# Reviewing a minibinder against the Caudoviricetes head-to-tail stopper

A loop threonine lay at the heart of the binding site on the head-to-tail stopper from Caudoviricetes. The starting minibinder gathered side chains around it and hydrogen-bonded to its backbone. Every structure described here, like every gain, loss and neutral effect, was a computational estimate rather than a measurement.

Target sequence: MSGSMRLHNPGQFEQVFDTAGHVLAGGESRVVTETDDYTDTLISRGVILSSPAEPSLIARRKKTTPQAGTTEGN

Starting binder: SNALFRALGIDRGELLLAIYEKIREEMKKYGGRLSLKDAVKIARDIIKERYGNTLSPKQIKQILMAILDIVQDIYNRLKAEVEANN

This is the structural model for those sequences.
Amino acid sequence: MSGSMRLHNPGQFEQVFDTAGHVLAGGESRVVTETDDYTDTLISRGVILSSPAEPSLIARRKKTTPQAGTTEGN
Amino acid sequence: SNALFRALGIDRGELLLAIYEKIREEMKKYGGRLSLKDAVKIARDIIKERYGNTLSPKQIKQILMAILDIVQDIYNRLKAEVEANN
């Protein structure tokens, strides 16, 4: 769980993201548990995007938009 | 970039040509069924076949990392050729 991250390929073409040959399709996002040095290089160059591995943004939205988006609670 | 290959005694151009030719050959056989992961494996296997007796697994990984962008470009160009001729 700790060290999980979500990778996203913003391009139209598939992108290999580690030396094991794992691939993200164009526009695909995937939660991964480890990164390769190649993965880190791609992230640093902006070729693929990384974010914290959250199940969804629902937890944040539940607090800020319980139904009507009433406030910026946090 | 060339410094790694020179330090390891590897002709970068000759290695890339061998990889290109093999991916091209496999693309003719399988067309769109050849995956990018397959192309990466082809590159790794060629590096291991040619240099596995002289390079450590770490060095083989370093070489692969250094050319992986190019391997992907080779694959994409060859795949586009197949799709254009299809």
């Amino acid at each position: 769980m700790s060290g999980s991250m979500r990778l996203h390929n913003p391009g139209q073409f598939e992108q290999v993201f580690d030396t094991a040959g794992h691939v993200l399709a164009g526009g695909e996002s995937r939660v991964v548990t480890e990164t390769d040095d190649y993965t880190d290089t791609l992230i640093s160059r902006g070729v693929i995007l990384s974010s914290p591995a959250e199940p969804s943004l629902i937890a944040r939205r539940k607090k800020t938009t319980p139904q009507a988006g009433t406030t910026e609670g946090n | 970039s060339n410094a790694l290959f020179r330090a390891l005694g590897i002709d970068r151009g000759e290695l890339l040509l061998a990889i290109y030719e093999k991916i091209r050959e496999e693309m003719k056989k399988y067309g769109g069924r050849l995956s990018l992961k397959d192309a990466v494996k082809i590159a790794r296997d060629i590096i291991k076949e040619r240099y596995g007796n002289t390079l450590s697994p770490k060095q083989i990984k370093q070489i692969l990392m250094a050319i992986l962008d190019i391997v992907q470009d080779i694959y994409n160009r060859l795949k586009a050729e197949v799709e254009a001729n299809n």

The site combined the target loop from F13 to V23, which carried that threonine, T19, with a patch formed by D36 and the helical residues D37, Y38 and R45. Binder helix 3 met the loop through L36, K37, V40 and R44. Helix 4 spanned both regions, with L64, M65 and L68 forming a nonpolar centre, Q72 hydrogen-bonding to the loop, and K61, D69 and K79 making salt bridges.

## 1. L68->M/N76->L

As for L68->M/N76->L, the binder ended up binding better in the prediction. On helix 4, methionine occupied the same site as leucine, against target V16, T19 and Y38. Farther along, N76 had made no lasting contact, whereas L76 grazed target F13 and E14. Binder Q72 stopped packing against target V16.

A nonpolar side chain near the phenylalanine may have helped, but the two swaps were not separated. This mutant became the incumbent, the design on which the next swaps were made.

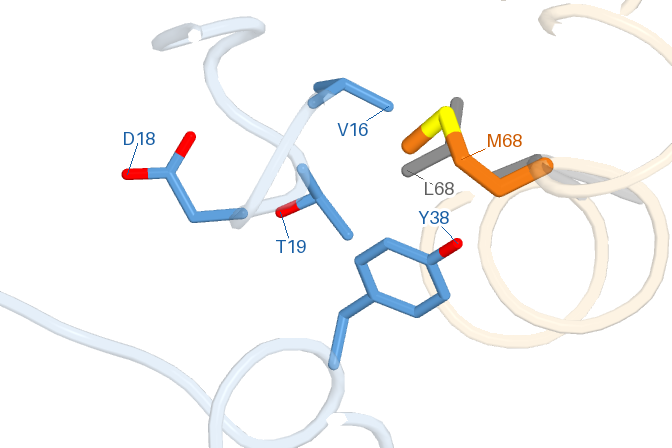
L68->M is shown with the old side chain in gray, the new one in orange, and target V16, D18, T19 and Y38 in blue. Dashes in these pictures mark polar contacts in a single prediction; only those that persist from model to model count as bonds in the text.

## 2. Q72->N

Against the target, the Q72->N form was predicted to perform worse than the incumbent. Glutamine on helix 4 had hydrogen-bonded to target Q15 and the V16 backbone. Asparagine, one carbon shorter, kept those bonds, added one to the E14 backbone and packed against V16, while binder L36 picked up target Q15. These added contacts did not explain the decline, and the incumbent stayed.

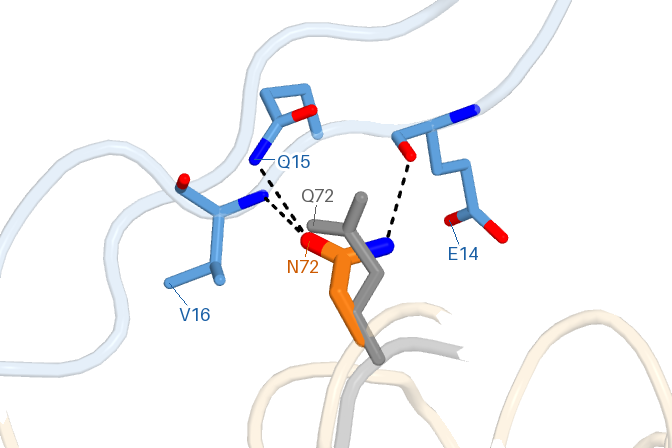
Q72->N is shown beside target E14, Q15 and V16.

## 3. R44->Y

All told, the R44->Y mutant was expected to bind the target more weakly. Arginine had reached from helix 3 to hydrogen-bond with the backbone of target T19, while tyrosine found no stable partner. The rigid ring probably could not place a donor where the long, flexible arginine had. R44 was retained.

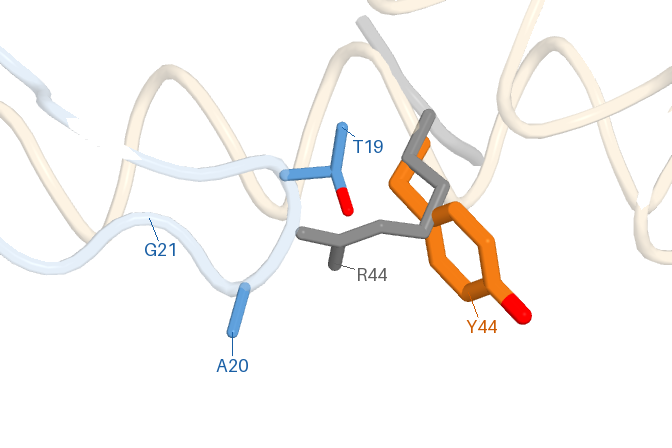
R44->Y is shown near target T19, A20 and G21.

## 4. L36->N/R44->V

When it came to L36->N/R44->V, modelled binding got far worse. Both swaps fell on helix 3, where L36 had rested against target E14, V16 and V23, and R44 had bonded to the T19 backbone.

The mutant could not be placed reliably on the target, so its contacts were unknown. Asparagine is a poor match for valines, and a valine side chain cannot donate a hydrogen bond, so either swap could have done the damage. Neither was kept.

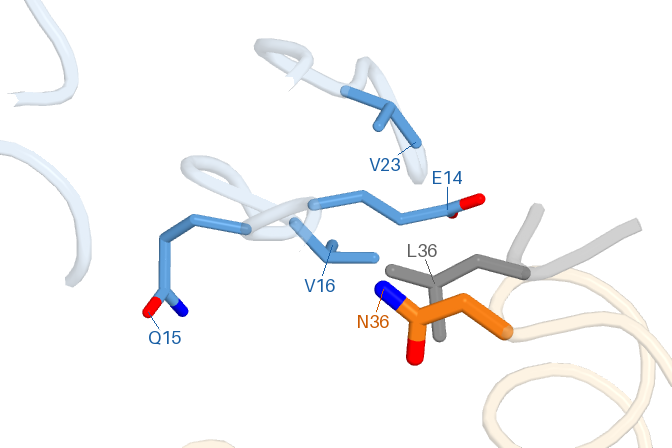
L36->N is shown with target E14, Q15, V16 and V23.

## 5. K37->F/Q72->K

With K37->F/Q72->K, the binder ended up with much poorer predicted binding. K37 on helix 3 had lain against target G21, and Q72 had bonded to Q15 and the V16 backbone. No trustworthy arrangement emerged for the new complex.

Lysine cannot both donate and accept hydrogen bonds as an amide does, and phenylalanine may have been too bulky beside the loop. Both explanations remained conjecture, and the pair was dropped.

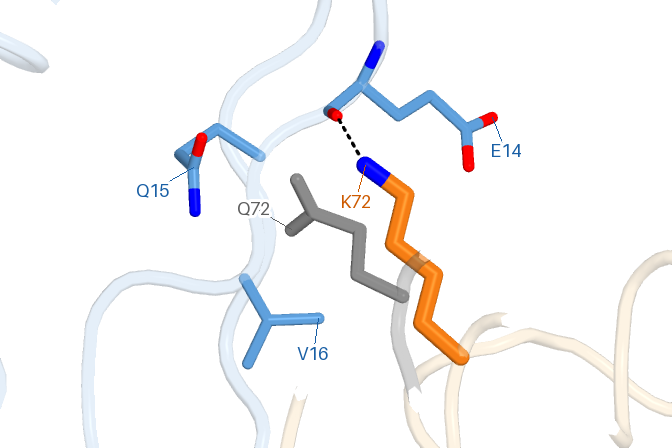
Q72->K is shown alongside target E14, Q15 and V16.

## 6. Q72->L/K79->M

The Q72->L/K79->M form was computed to perform far worse against the target than the incumbent. The swaps removed the amide that had bonded to target Q15 and V16, along with the charge that had paired with target E14. The mutant's binding geometry was uncertain, but this stretch of helix 4 plausibly needed polar groups to satisfy the loop. The incumbent stood.

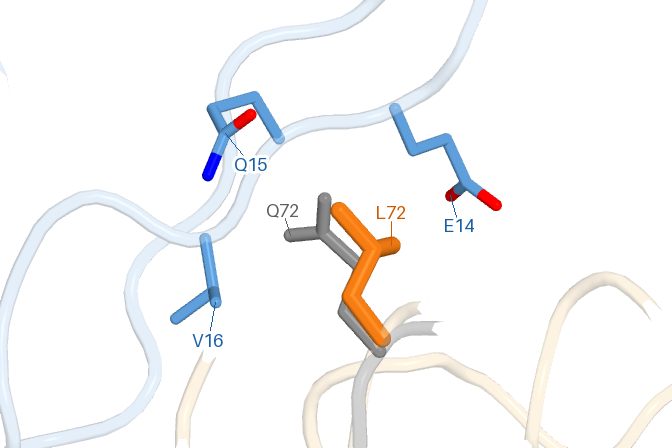
Q72->L is shown near target E14, Q15 and V16, with the mutant laid onto the earlier design's pose.

## 7. M68->L/I70->S

Overall, the M68->L/I70->S mutant bound more weakly in the model. Restoring leucine preserved the packing against target V16, T19 and Y38, and binder Q72 regained its packing on V16. Position 70, also on helix 4, had no persistent target contact with either side chain.

The contacts offered no clear cause. Serine might have loosened the binder's own helical packing, though it was not tested alone. The mutant was set aside.

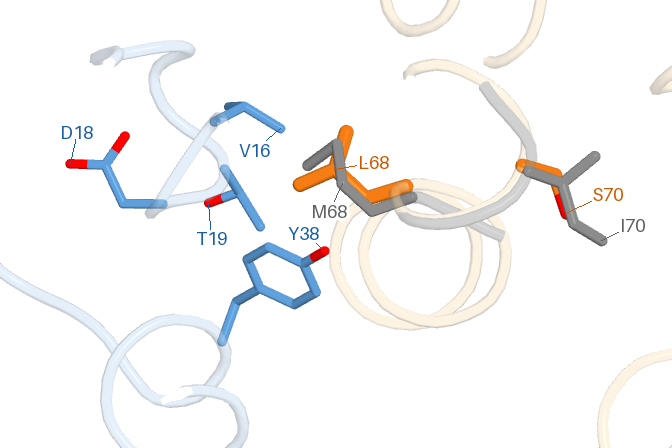
M68->L/I70->S is shown with target V16, D18, T19 and Y38.

## 8. E21->N/M68->L

When it came to E21->N/M68->L, predicted binding got better. Binder position 21, on helix 2, made no regular contact with the target before or after. L68 again covered target V16, T19 and Y38, and Q72 again packed against V16. Binder V40 lost its contact with target V16, and binder D69 lost a hydrogen bond to Y38.

These shifts did not account for the gain. Because M68->L had also appeared in the weaker mutant 7, the accompanying swap seemed to matter, perhaps through the binder's fold or charge. Both swaps entered the new incumbent.

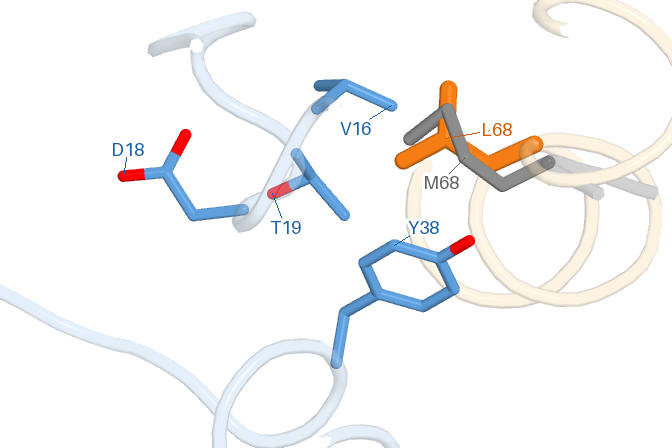
M68->L is shown against target V16, D18, T19 and Y38.

## 9. R44->S/L64->Y

As for R44->S/L64->Y, the binder came out far worse in computed binding. Both original residues had engaged target T19, R44 by a backbone hydrogen bond and L64 by packing from helix 4. The mutant had no dependable pose to inspect. Serine was probably too short to replace arginine, and tyrosine may have crowded the threonine. Neither swap went forward.

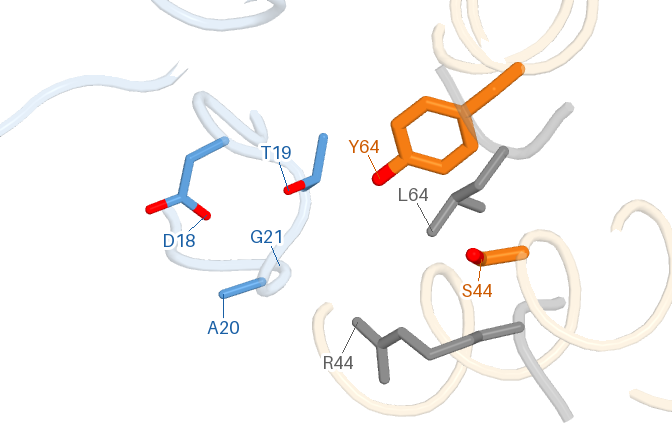
R44->S/L64->Y is shown beside target D18, T19, A20 and G21.

## 10. L36->F/K79->R

Against the target, the L36->F/K79->R form was predicted to fall far short of the incumbent. L36 had fitted against target E14, V16 and V23, while K79 had formed a salt bridge with E14. Where their replacements sat could not be established.

The swaps preserved nonpolar character and positive charge, which suggested that size or shape mattered at one or both positions. The incumbent was unchanged.

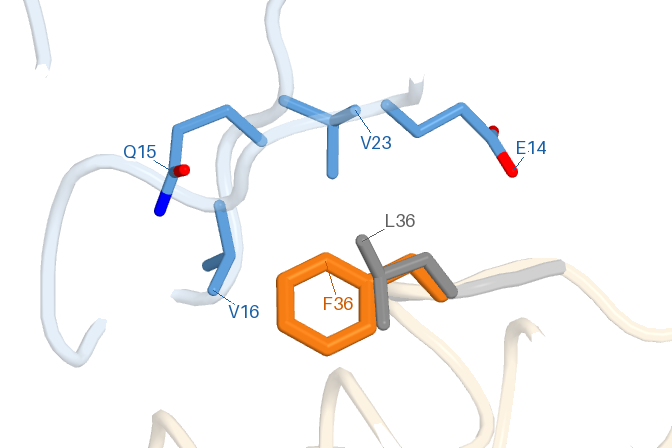
L36->F is shown with target E14, Q15, V16 and V23, with the mutant superimposed on the earlier design's pose.

## 11. Q72->N

All told, the Q72->N mutant was now expected to bind more strongly. Asparagine kept the hydrogen bonds to target Q15 and the V16 backbone and added one to the E14 backbone. It still packed against V16, though no longer against Q15. Elsewhere, binder L36 reached target Q15, V40 returned to V16, and D69 recovered its hydrogen bond to Y38, while K61 lost its salt bridge to target D36.

The same swap had hurt in mutant 2, before E21->N/M68->L, and had made the E14 bond there too. That bond alone therefore could not explain the gain. The shorter amide may have seated better with leucine than with methionine one helical turn away. This mutant became the incumbent.

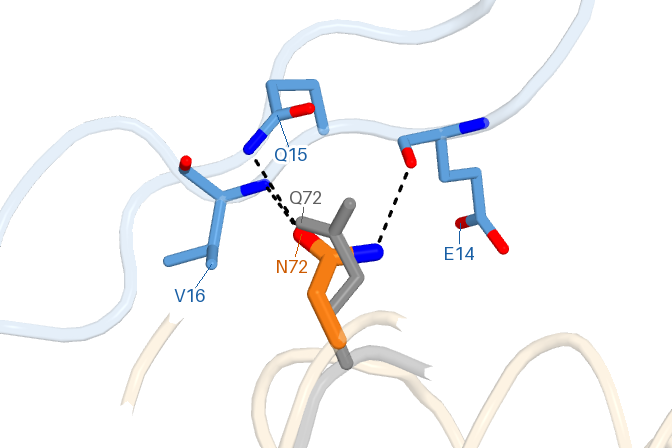
Q72->N is shown next to target E14, Q15 and V16.

## 12. K61->A

In the case of K61->A, modelled binding got much worse. Lysine on helix 4 had packed against target T19 and D36, and alanine held on to neither. The incumbent already lacked the salt bridge, so the loss pointed to packing by the long side chain, possibly aided by a looser attraction to the acidic patch. K61 stayed.

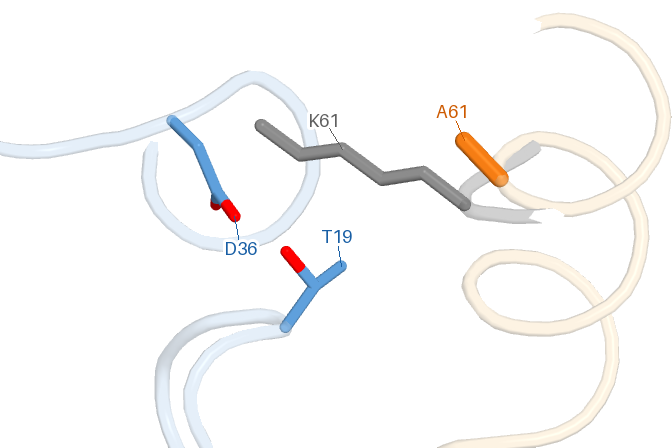
K61->A is shown with target T19 and D36.

## 13. L36->Q/N72->I

With L36->Q/N72->I, the binder ended up far weaker by prediction. L36 had contacted target E14, Q15, V16 and V23, and N72 had hydrogen-bonded along E14 to V16. The modelled complex was too uncertain to supply new contacts.

The pair put a polar group at a packing position and a hydrocarbon at a hydrogen-bonding position, and either mismatch could have been responsible. Both swaps were discarded.

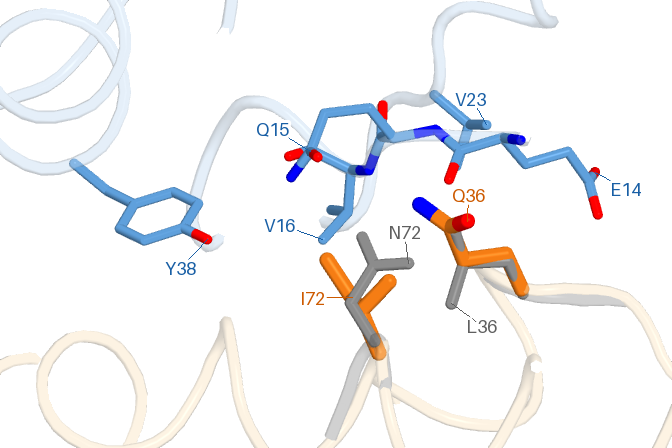
L36->Q/N72->I is shown near target E14, Q15, V16, V23 and Y38, with the mutant overlaid on the earlier design's pose.

## 14. K22->R/K41->R

The K22->R/K41->R form was computed to perform on a par with the incumbent. Binder positions 22 on helix 2 and 41 on helix 3 had no sustained target contact with either residue. Keeping the same charge away from the interface presumably changed little, and the swaps were not adopted.

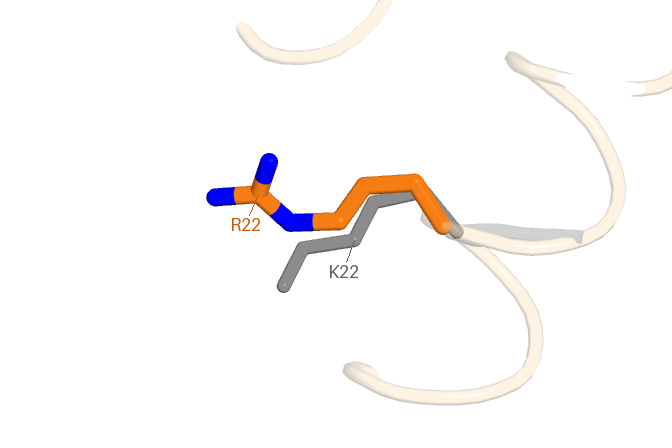
K22->R is shown with no target residue close enough to be drawn.

## 15. D45->N/D73->E

On balance, the D45->N/D73->E mutant was predicted to bind about as well as the incumbent. Neither position 45 on helix 3 nor 73 on helix 4 engaged the target consistently, before or after. That probably explained why removing one negative charge and lengthening another acidic side chain were tolerated. The incumbent remained.

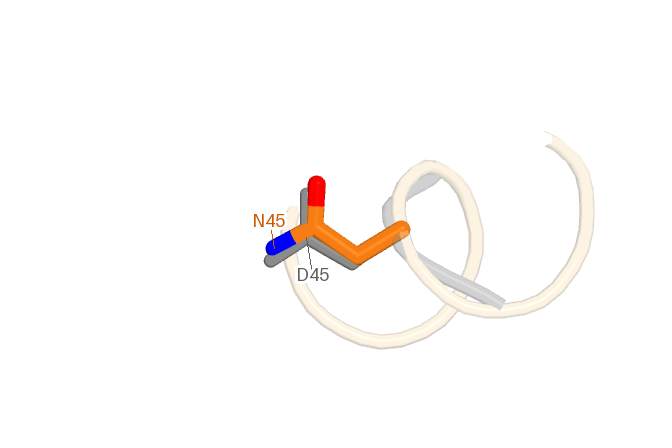
D45->N is shown without target residues, none being near enough to draw.

## 16. K37->R

When it came to K37->R, expected binding stayed about where it was. Arginine lay against target G21 as lysine had, although binder D69 stopped packing against target Y38. Either long, basic side chain seemed able to cover the glycine, and K37 was kept.

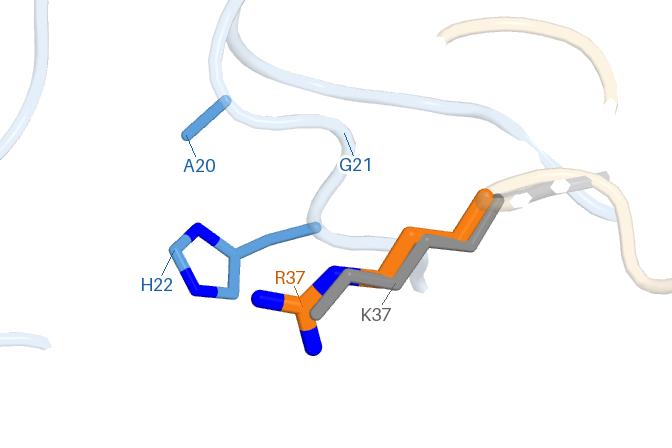
K37->R is shown beside target A20, G21 and H22.

## The resulting design

The best design was mutant 11, which carried E21->N/Q72->N/N76->L relative to the start, with position 68 back at leucine. Its predicted binding was far better than the starting binder's, and its interface was modelled with confidence.

Final binder: SNALFRALGIDRGELLLAIYNKIREEMKKYGGRLSLKDAVKIARDIIKERYGNTLSPKQIKQILMAILDIVNDIYLRLKAEVEANN

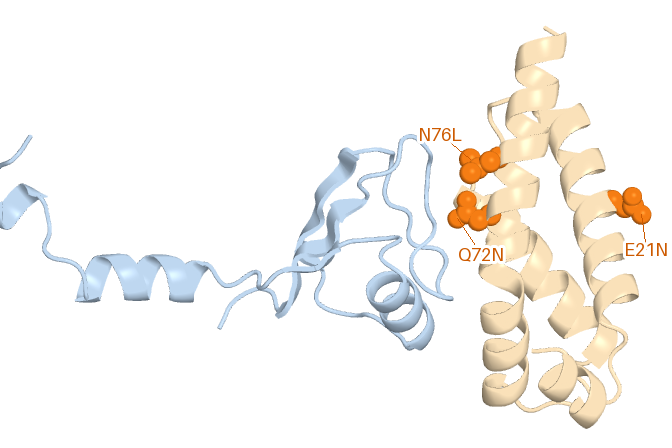
The whole final complex is shown with the target in pale blue, the binder in pale orange, and side chains that differ from the start as orange spheres.

## What this target wanted from a binder

The predictions favored enclosing target T19 with binder K61, L64, M65 and L68, with the last two also covering target Y38, while R44 bonded to the T19 backbone. Single swaps supported keeping the long, basic side chains at 44 and especially 61. Both leucine and methionine appeared at 68 in improved designs.

Along target F13 to V23, the favored binder offered leucine at 36 and 76, valine at 40, lysine or arginine at 37, and an amide at 72. Asparagine beat glutamine there only with N21 and L68 present. Binder D69 and K79 supplied opposite charges for target R45 and E14, although neither was tested alone.

The predictions argued against alanine at 61 and tyrosine at 44. They also disfavored every mutant with a polar or aromatic residue at 36, a non-amide at 72, tyrosine at 64 or a replacement for K79, although those swaps came in pairs and could not be blamed individually. Conservative swaps away from the interface, at 22, 41, 45 and 73, offered no predicted gain.